# Shaping a minibinder for ribosomal protein L7/L12

A lone tyrosine, the only aromatic residue in the site, sits among acidic side chains on the face of Pseudomonas 50S ribosomal protein L7/L12 considered here. A script made substitutions in a 91-residue minibinder against this face, and each mutant was compared with the baseline, the best design up to that point. All structures and outcomes were computed, and none was confirmed by experiment.

Target sequence: MEHPSMSTDEQEAAAYEETEFVVVLLDAGVKKTDVIKAIRESTGLGLKEAKAIVDAAPAQILTVNSMGAAVAKQNAETIKKILEEAGAKVEIR

Starting binder: SEEDRRALRRIARIALENLEKVRGLVEQIKRRGIAPDLIEEYRRLKREVEEIIESDLSDSEKFRLLKRHVEELGELFIQLLKAIIADRMAR

Folding the sequences together gives this model.
């Protein structure tokens, strides 16, 4: 998997990048305004970007990576929970 | 070494990406007028990342420090999310 000439530090940095969780909006449901707000609150995206994601569903919301696998997974699961509470169908890949 | 330089470039890019992700939530925290301690934590981490990148430290030492900051930014993101959720439930 890793190229033999990469240093230990470079391999570790690459592993941070490769350890990612993609939060995907499968369906915004009937309460699209609530889902837009939840996306903005959970990601920091602006209104225009959040609305575009909802209008384009199924669509990627964000990639959570680069923070260690356990922390990245916890972040992705928290975002998924927030969005599901707003009425969305969400998948983490 | 060249290997250390490549590793530093990768971890620095990751740290800067994490800062940008956190910045979006910090703007929401500011608008809500909550959790000033988390805003200060963001400012401190941002300043430290920038200082490490621009320092005279070796590439290897910069890598180790930036790696720690990458994880601290991920944890700050969770804290900001929790603060936003708590504020929503209280309103």
């Amino acid at each position: 998997m890793e190229h033999p000439s990469m240093s230990t530090d470079e391999q570790e940095a690459a592993a941070y990048e490769e350890t990612e969780f993609v939060v995907v909006l499968l369906d915004a449901g009937v309460k699209k305004t609530d889902v837009i707000k939840a996306i903005r609150e959970s990601t920091g995206l602006g209104l225009k970007e959040a609305k575009a994601i909802v209008d384009a569903a199924p669509a990627q919301i964000l990639t959570v990576n680069s923070m260690g696998a356990a922390v990245a997974k916890q972040n992705a699961e928290t975002i998924k929970k927030i969005l599901e509470e707003a009425g969305a169908k969400v998948e983490i890949r | 070494s060249e290997e250390d330089r490549r590793a530093l470039r990768r971890i620095a890019r990751i740290a800067l990406e994490n800062l940008e992700k956190v910045r979006g939530l910090v703007e929401q925290i500011k608008r809500r007028g909550i959790a000033p301690d988390l805003i200060e934590e963001y400012r401190r981490l941002k300043r430290e990342v920038e200082e490490i990148i621009e320092s005279d430290l070796s590439d290897s030492e910069k890598f180790r420090l930036l790696k720690r900051h990458v994880e601290e930014l991920g944890e700050l993101f969770i804290q900001l999310l929790k603060a936003i959720i708590a504020d929503r439930m209280a309103r």

The binder met the target with its first and third helices. Its contacts ran from an acidic helix carrying that tyrosine, target Y16, past the loop around target S66, to the helices bearing target N75 and E41. Substitutions always refer to the binder.

Mutant 1 was A7->S, at a helix 1 alanine that rested against target D9 and E10. The prediction came out about level, and the baseline stayed. Serine kept the contact with target D9 and hydrogen-bonded to the backbone of target E10, but binder E3 and Q28 lost contacts, which may have offset the new bond.

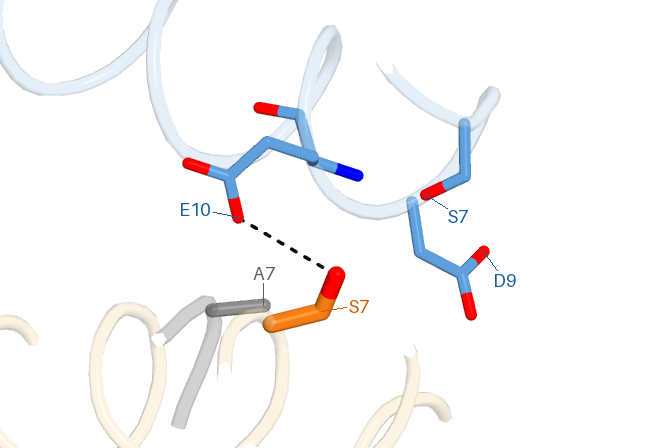
A7->S near target S7, D9 and E10, with the old side chain in gray, the new one in orange and target residues in blue. Here and below, any dashes link polar atoms that lie close in one sampled model; the text follows the consensus of the predictions, so the two can differ.

Mutant 2 was K21->H + E71->W. The lysine had hydrogen-bonded to target N65, while the glutamate lay against target Y16 and hydrogen-bonded to it. The pair came out behind in the prediction and was dropped. The binder could not be placed with confidence. Tryptophan may have crowded the tyrosine, but the two substitutions could not be judged separately.

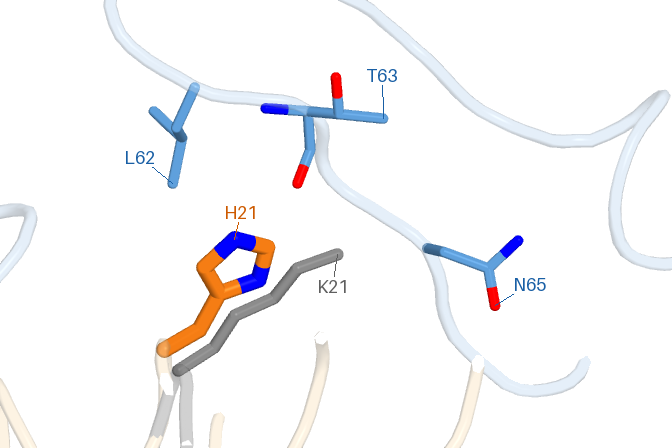
K21->H with target L62, T63 and N65.

Mutant 3, F77->N, replaced a helix 3 ring that leaned on target N75 and I79. It came out far ahead in the prediction and became the baseline. Asparagine hydrogen-bonded to target N75, binder L81 reached target I79 and I82, and binder V70 met target M67, although binder K21 and Q28 each lost a hydrogen bond. The smaller amide probably suited its polar partner and let the helix settle more snugly.

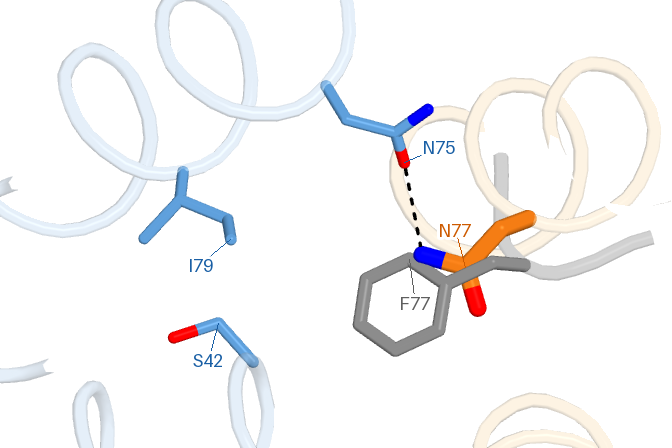
F77->N with target S42, N75 and I79.

Mutant 4 combined I14->V + G24->R. The isoleucine had touched target E17 and S66, and the glycine had no regular partner. With the prediction essentially unchanged, neither was kept. The binder shifted, bringing valine to target E18 and N65 and arginine to target G44. Binder R13 gained a salt bridge to target E18 while binder R6 lost its own to target E10, apparently an even trade.

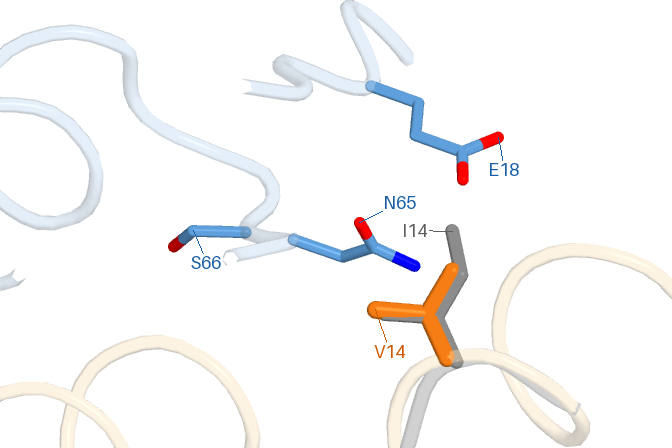
I14->V with target E18, N65 and S66, the old binder laid onto the new pose.

Mutant 5 was K67->F, at a lysine that formed a salt bridge with target E12 and lay along target Y16. This one fell behind the baseline in the prediction. Phenylalanine touched both residues but could not pair with a charge, and binder V70, E71 and E75 lost contacts. Lysine likely fitted because it offers both a hydrocarbon stem for the ring and a positive tip for the acid.

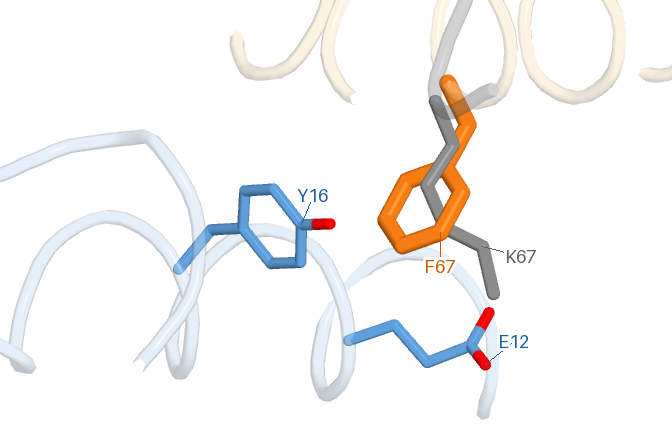
K67->F with target E12 and Y16.

Mutant 6, R91->Q, altered the binder's last residue, which had no lasting contact with the target. The predicted result was a tie, leaving the baseline in place. Glutamine found no partner either, as might be expected of a residue outside the interface.

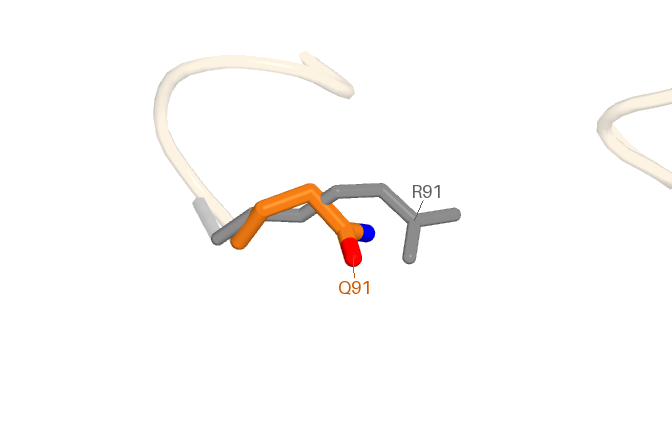
R91->Q, with no target residue near enough to draw.

Mutant 7 was I14->Y + E75->K. The isoleucine sat against target E17 and S66, and the glutamate against target V71. Together they came out ahead in the prediction, and both entered the baseline. Tyrosine spread across target A13, Y16, E17 and S66, hydrogen-bonding to E17 and the backbone of A13, while lysine kept the contact with target V71. Broader coverage by the ring is a plausible reason, but added positive charge could also suit this acidic target, and neither substitution was tried alone.

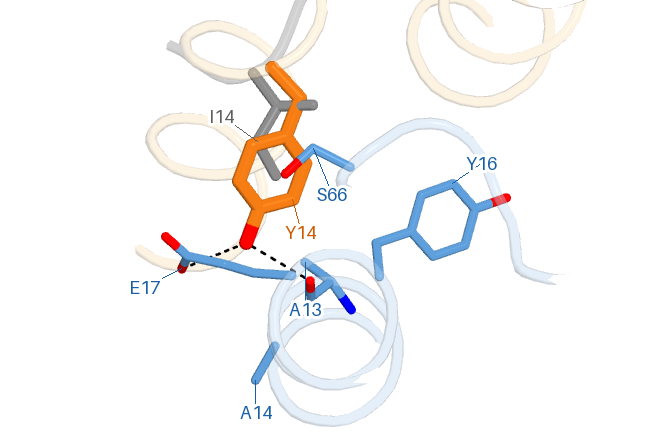
I14->Y with target A13, A14, Y16, E17 and S66.

Mutant 8, I84->M, changed a helix 3 residue resting on target E41. The prediction put it behind, so isoleucine stayed. Methionine still touched target E41, but binder Q28 lost both its side-by-side contact and its backbone hydrogen bond with that residue. The longer, more flexible chain may have disturbed this cluster.

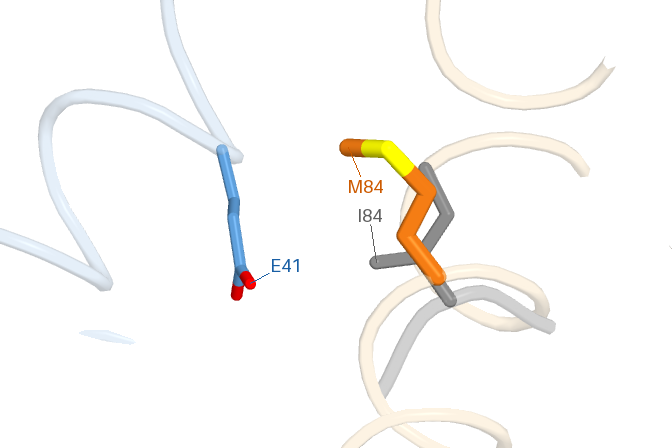
I84->M with target E41.

Mutant 9 paired Y14->H + G74->Y. The tyrosine covered the patch around target E17, and the glycine's backbone hydrogen-bonded to target N75. It finished far behind in the prediction and was set aside. No reliable binding arrangement emerged. A ring may not fit where the backbone approaches the target so closely, though histidine could share the blame.

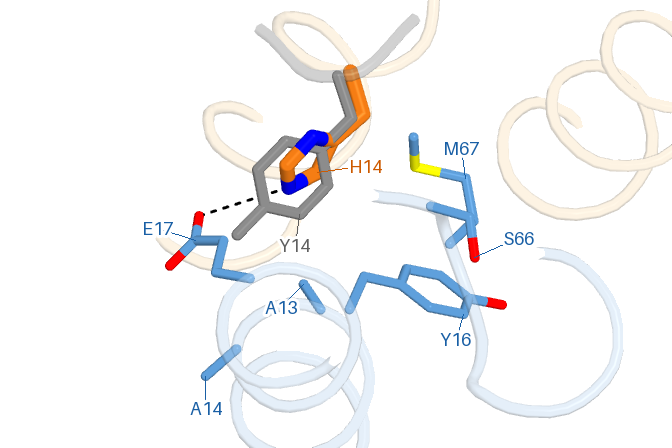
Y14->H with target A13, Y16, E17 and S66.

Mutant 10, Y14->F, removed just the hydroxyl from the ring that hydrogen-bonded to target A13 and E17. It drew level in the prediction, and tyrosine was retained. Phenylalanine lost both bonds yet covered the same target residues, suggesting that the hydroxyl contributed little.

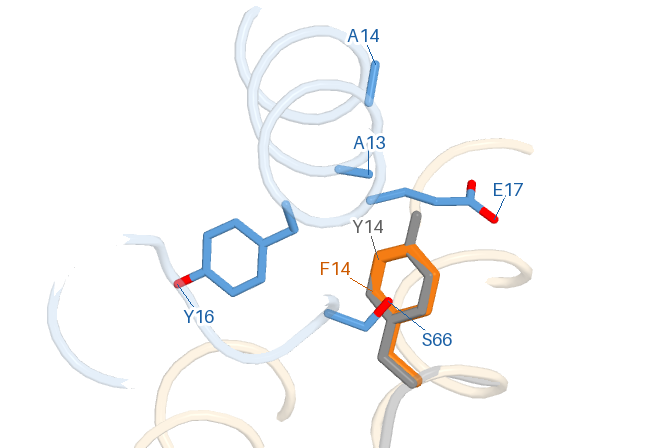
Y14->F with target A13, Y16, E17 and S66.

Mutant 11 was I78->P, where isoleucine nestled against target Q74 and N75. The baseline stayed far ahead of it in the prediction. The mutant's position on the target was uncertain. Proline lacks the backbone NH that a helix needs, so it probably distorted helix 3 as well as removing a contact surface.

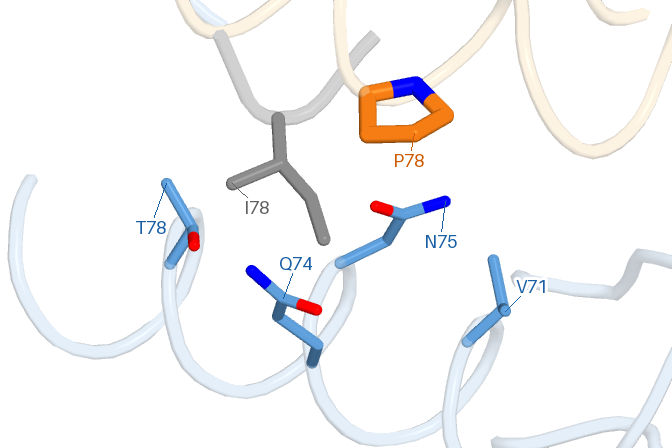
I78->P with target V71, Q74, N75 and T78.

Mutant 12, R88->N, replaced an arginine that formed a salt bridge with target E41. It came out far behind in the prediction and was discarded. Asparagine only grazed the glutamate, presumably lacking both the reach and the charge. A new hydrogen bond from binder S60 to target D9 did not make up the difference.

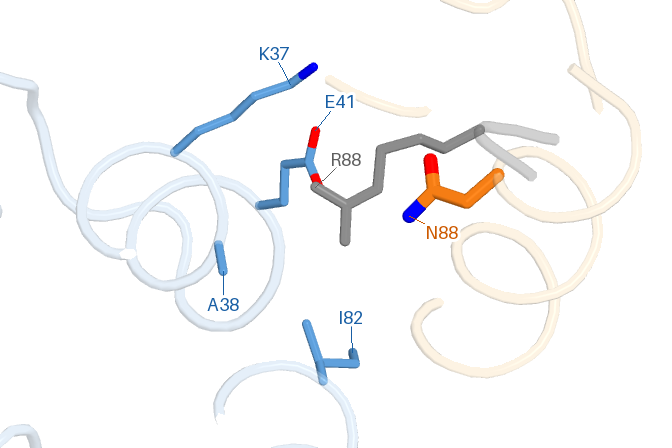
R88->N with target K37, A38, E41 and I82.

Mutant 13 was Q28->E, at a helix 1 glutamine that lay against target E41 and hydrogen-bonded to its backbone. The prediction left it far behind the baseline. Glutamate kept the contact but lost the bond and set one negative charge beside another, and contacts around target Y16 and S66 rearranged. Since the two side chains are nearly the same shape, repulsion and the missing donor were the likely causes.

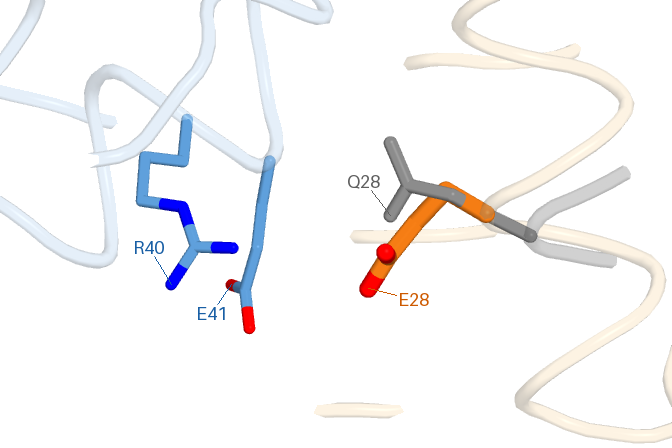
Q28->E with target R40 and E41.

Mutant 14 was A7->P + Q28->N. Alanine had touched target D9 and E10, and glutamine had held target E41. The combination came out behind in the prediction and was not kept. Proline preserved the alanine's contacts, although binder R6 and Y14 each lost one, and asparagine scarcely reached target E41. Either a strained helix or the shorter amide could have been responsible.

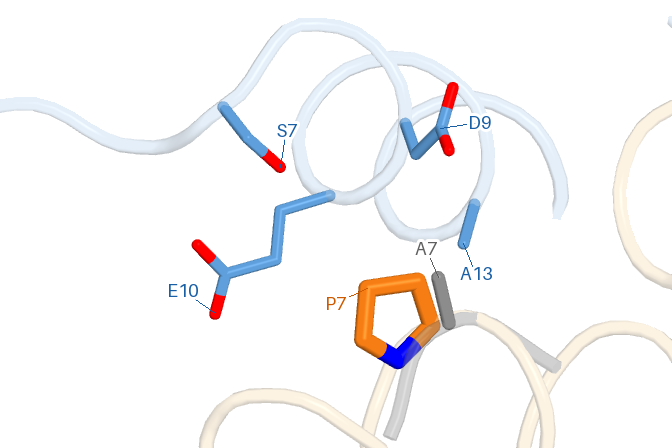
A7->P with target S7, D9, E10 and A13.

Mutant 15, R32->E, reversed the charge of another arginine paired with target E41. In the prediction it landed far behind, so arginine remained. There was no trustworthy placement to inspect, but turning an attraction into a repulsion would account for the result.

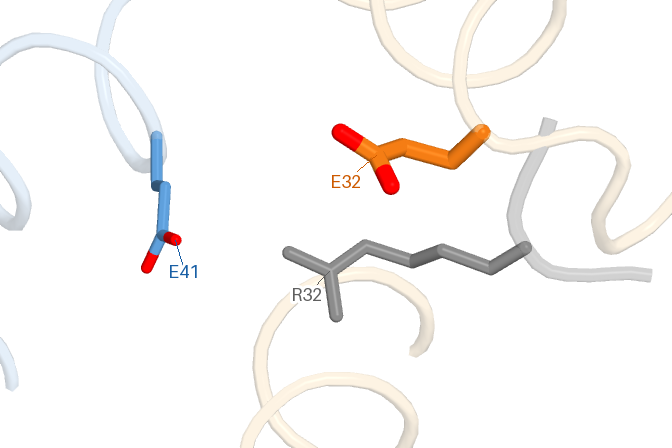
R32->E with target E41.

Mutant 16 was L81->Y, at a leucine tucked among target S42, T78, I79 and I82. It too came out far behind in the prediction. The complex had no well-defined arrangement, perhaps because this mostly nonpolar hollow was too tight for a rigid ring with a polar tip.

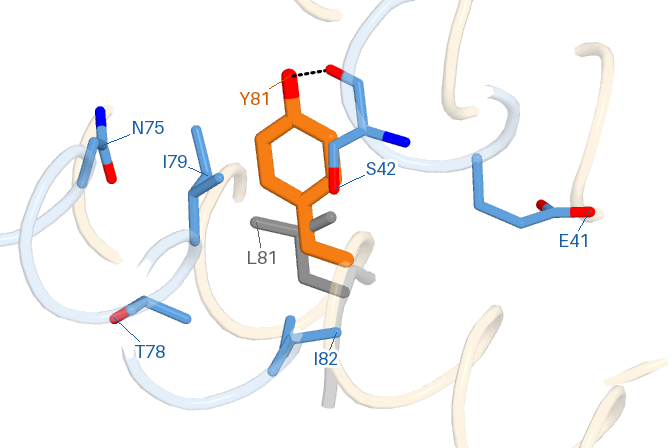
L81->Y with target S42, T78, I79 and I82.

Mutant 17, F63->P, replaced a helix 3 ring lying on target D9 and A13. The prediction placed it far behind the baseline. Proline made no persistent contact, the binder moved, and binder R6 lost its salt bridge to target E10. Both the missing ring and a disturbed helix may have contributed.

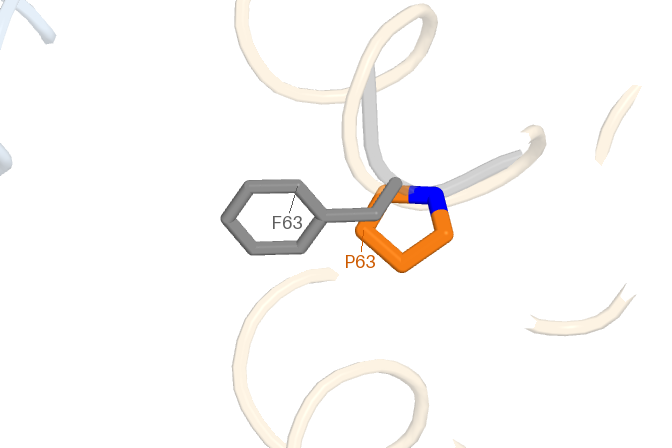
F63->P, with the old binder laid onto the new pose and no target residue near enough to draw.

Mutant 18 was R10->W + I78->K. The arginine crossed target A13 and A14 to form a salt bridge with target E17, and the isoleucine touched target Q74 and N75. Far behind in the prediction, the pair was rejected. No dependable complex was modelled. A lost salt bridge and a charge placed in a close-fitting spot were both possible causes.

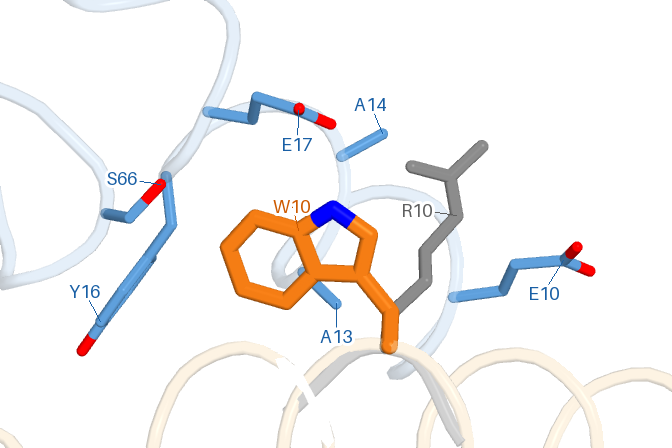
R10->W with target E10, A13, A14 and E17, the mutant laid onto the earlier design's pose.

The best design overall was mutant 7, carrying I14->Y + E75->K + F77->N. It came out far ahead of the starting binder in the prediction, with a confidently modelled interface.

Final binder: SEEDRRALRRIARYALENLEKVRGLVEQIKRRGIAPDLIEEYRRLKREVEEIIESDLSDSEKFRLLKRHVEELGKLNIQLLKAIIADRMAR

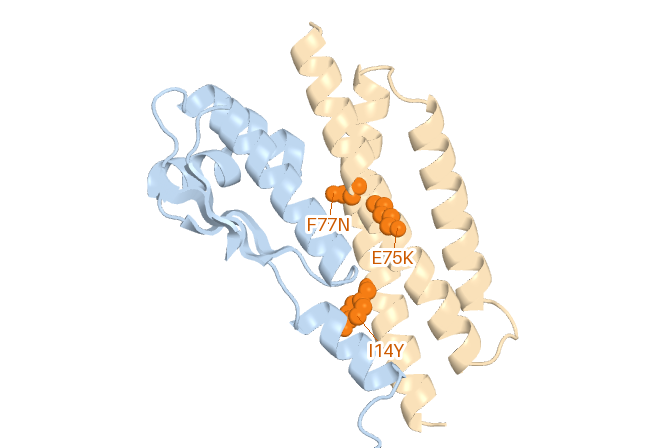
The whole final complex, with the target in pale blue, the binder in pale orange and side chains that differ from the start as orange spheres.

The predictions favored a binder that answered this target's acids with long, positive side chains: binder R32 and R88 at target E41, and binder K67 at target E12. Around target E41 they also preferred a neutral hydrogen-bond donor, binder Q28, to an acid, and binder I84 to methionine. Binder R6 and R10 paired with target E10 and E17, though neither was changed alone.

Along helix 3, the predictions favored a small amide at binder position 77 facing target N75, leucine at 81 in the neighboring hollow, and I78 and F63 over proline. At binder position 14, tyrosine and phenylalanine served about equally, with tyrosine's advantage seen only alongside binder K75. The choices to avoid, by these predictions, were acids near target E41, lost salt bridges at binder positions 32, 67 and 88, prolines in helix 3, and large rings at 77, 81 and possibly 71 and 74.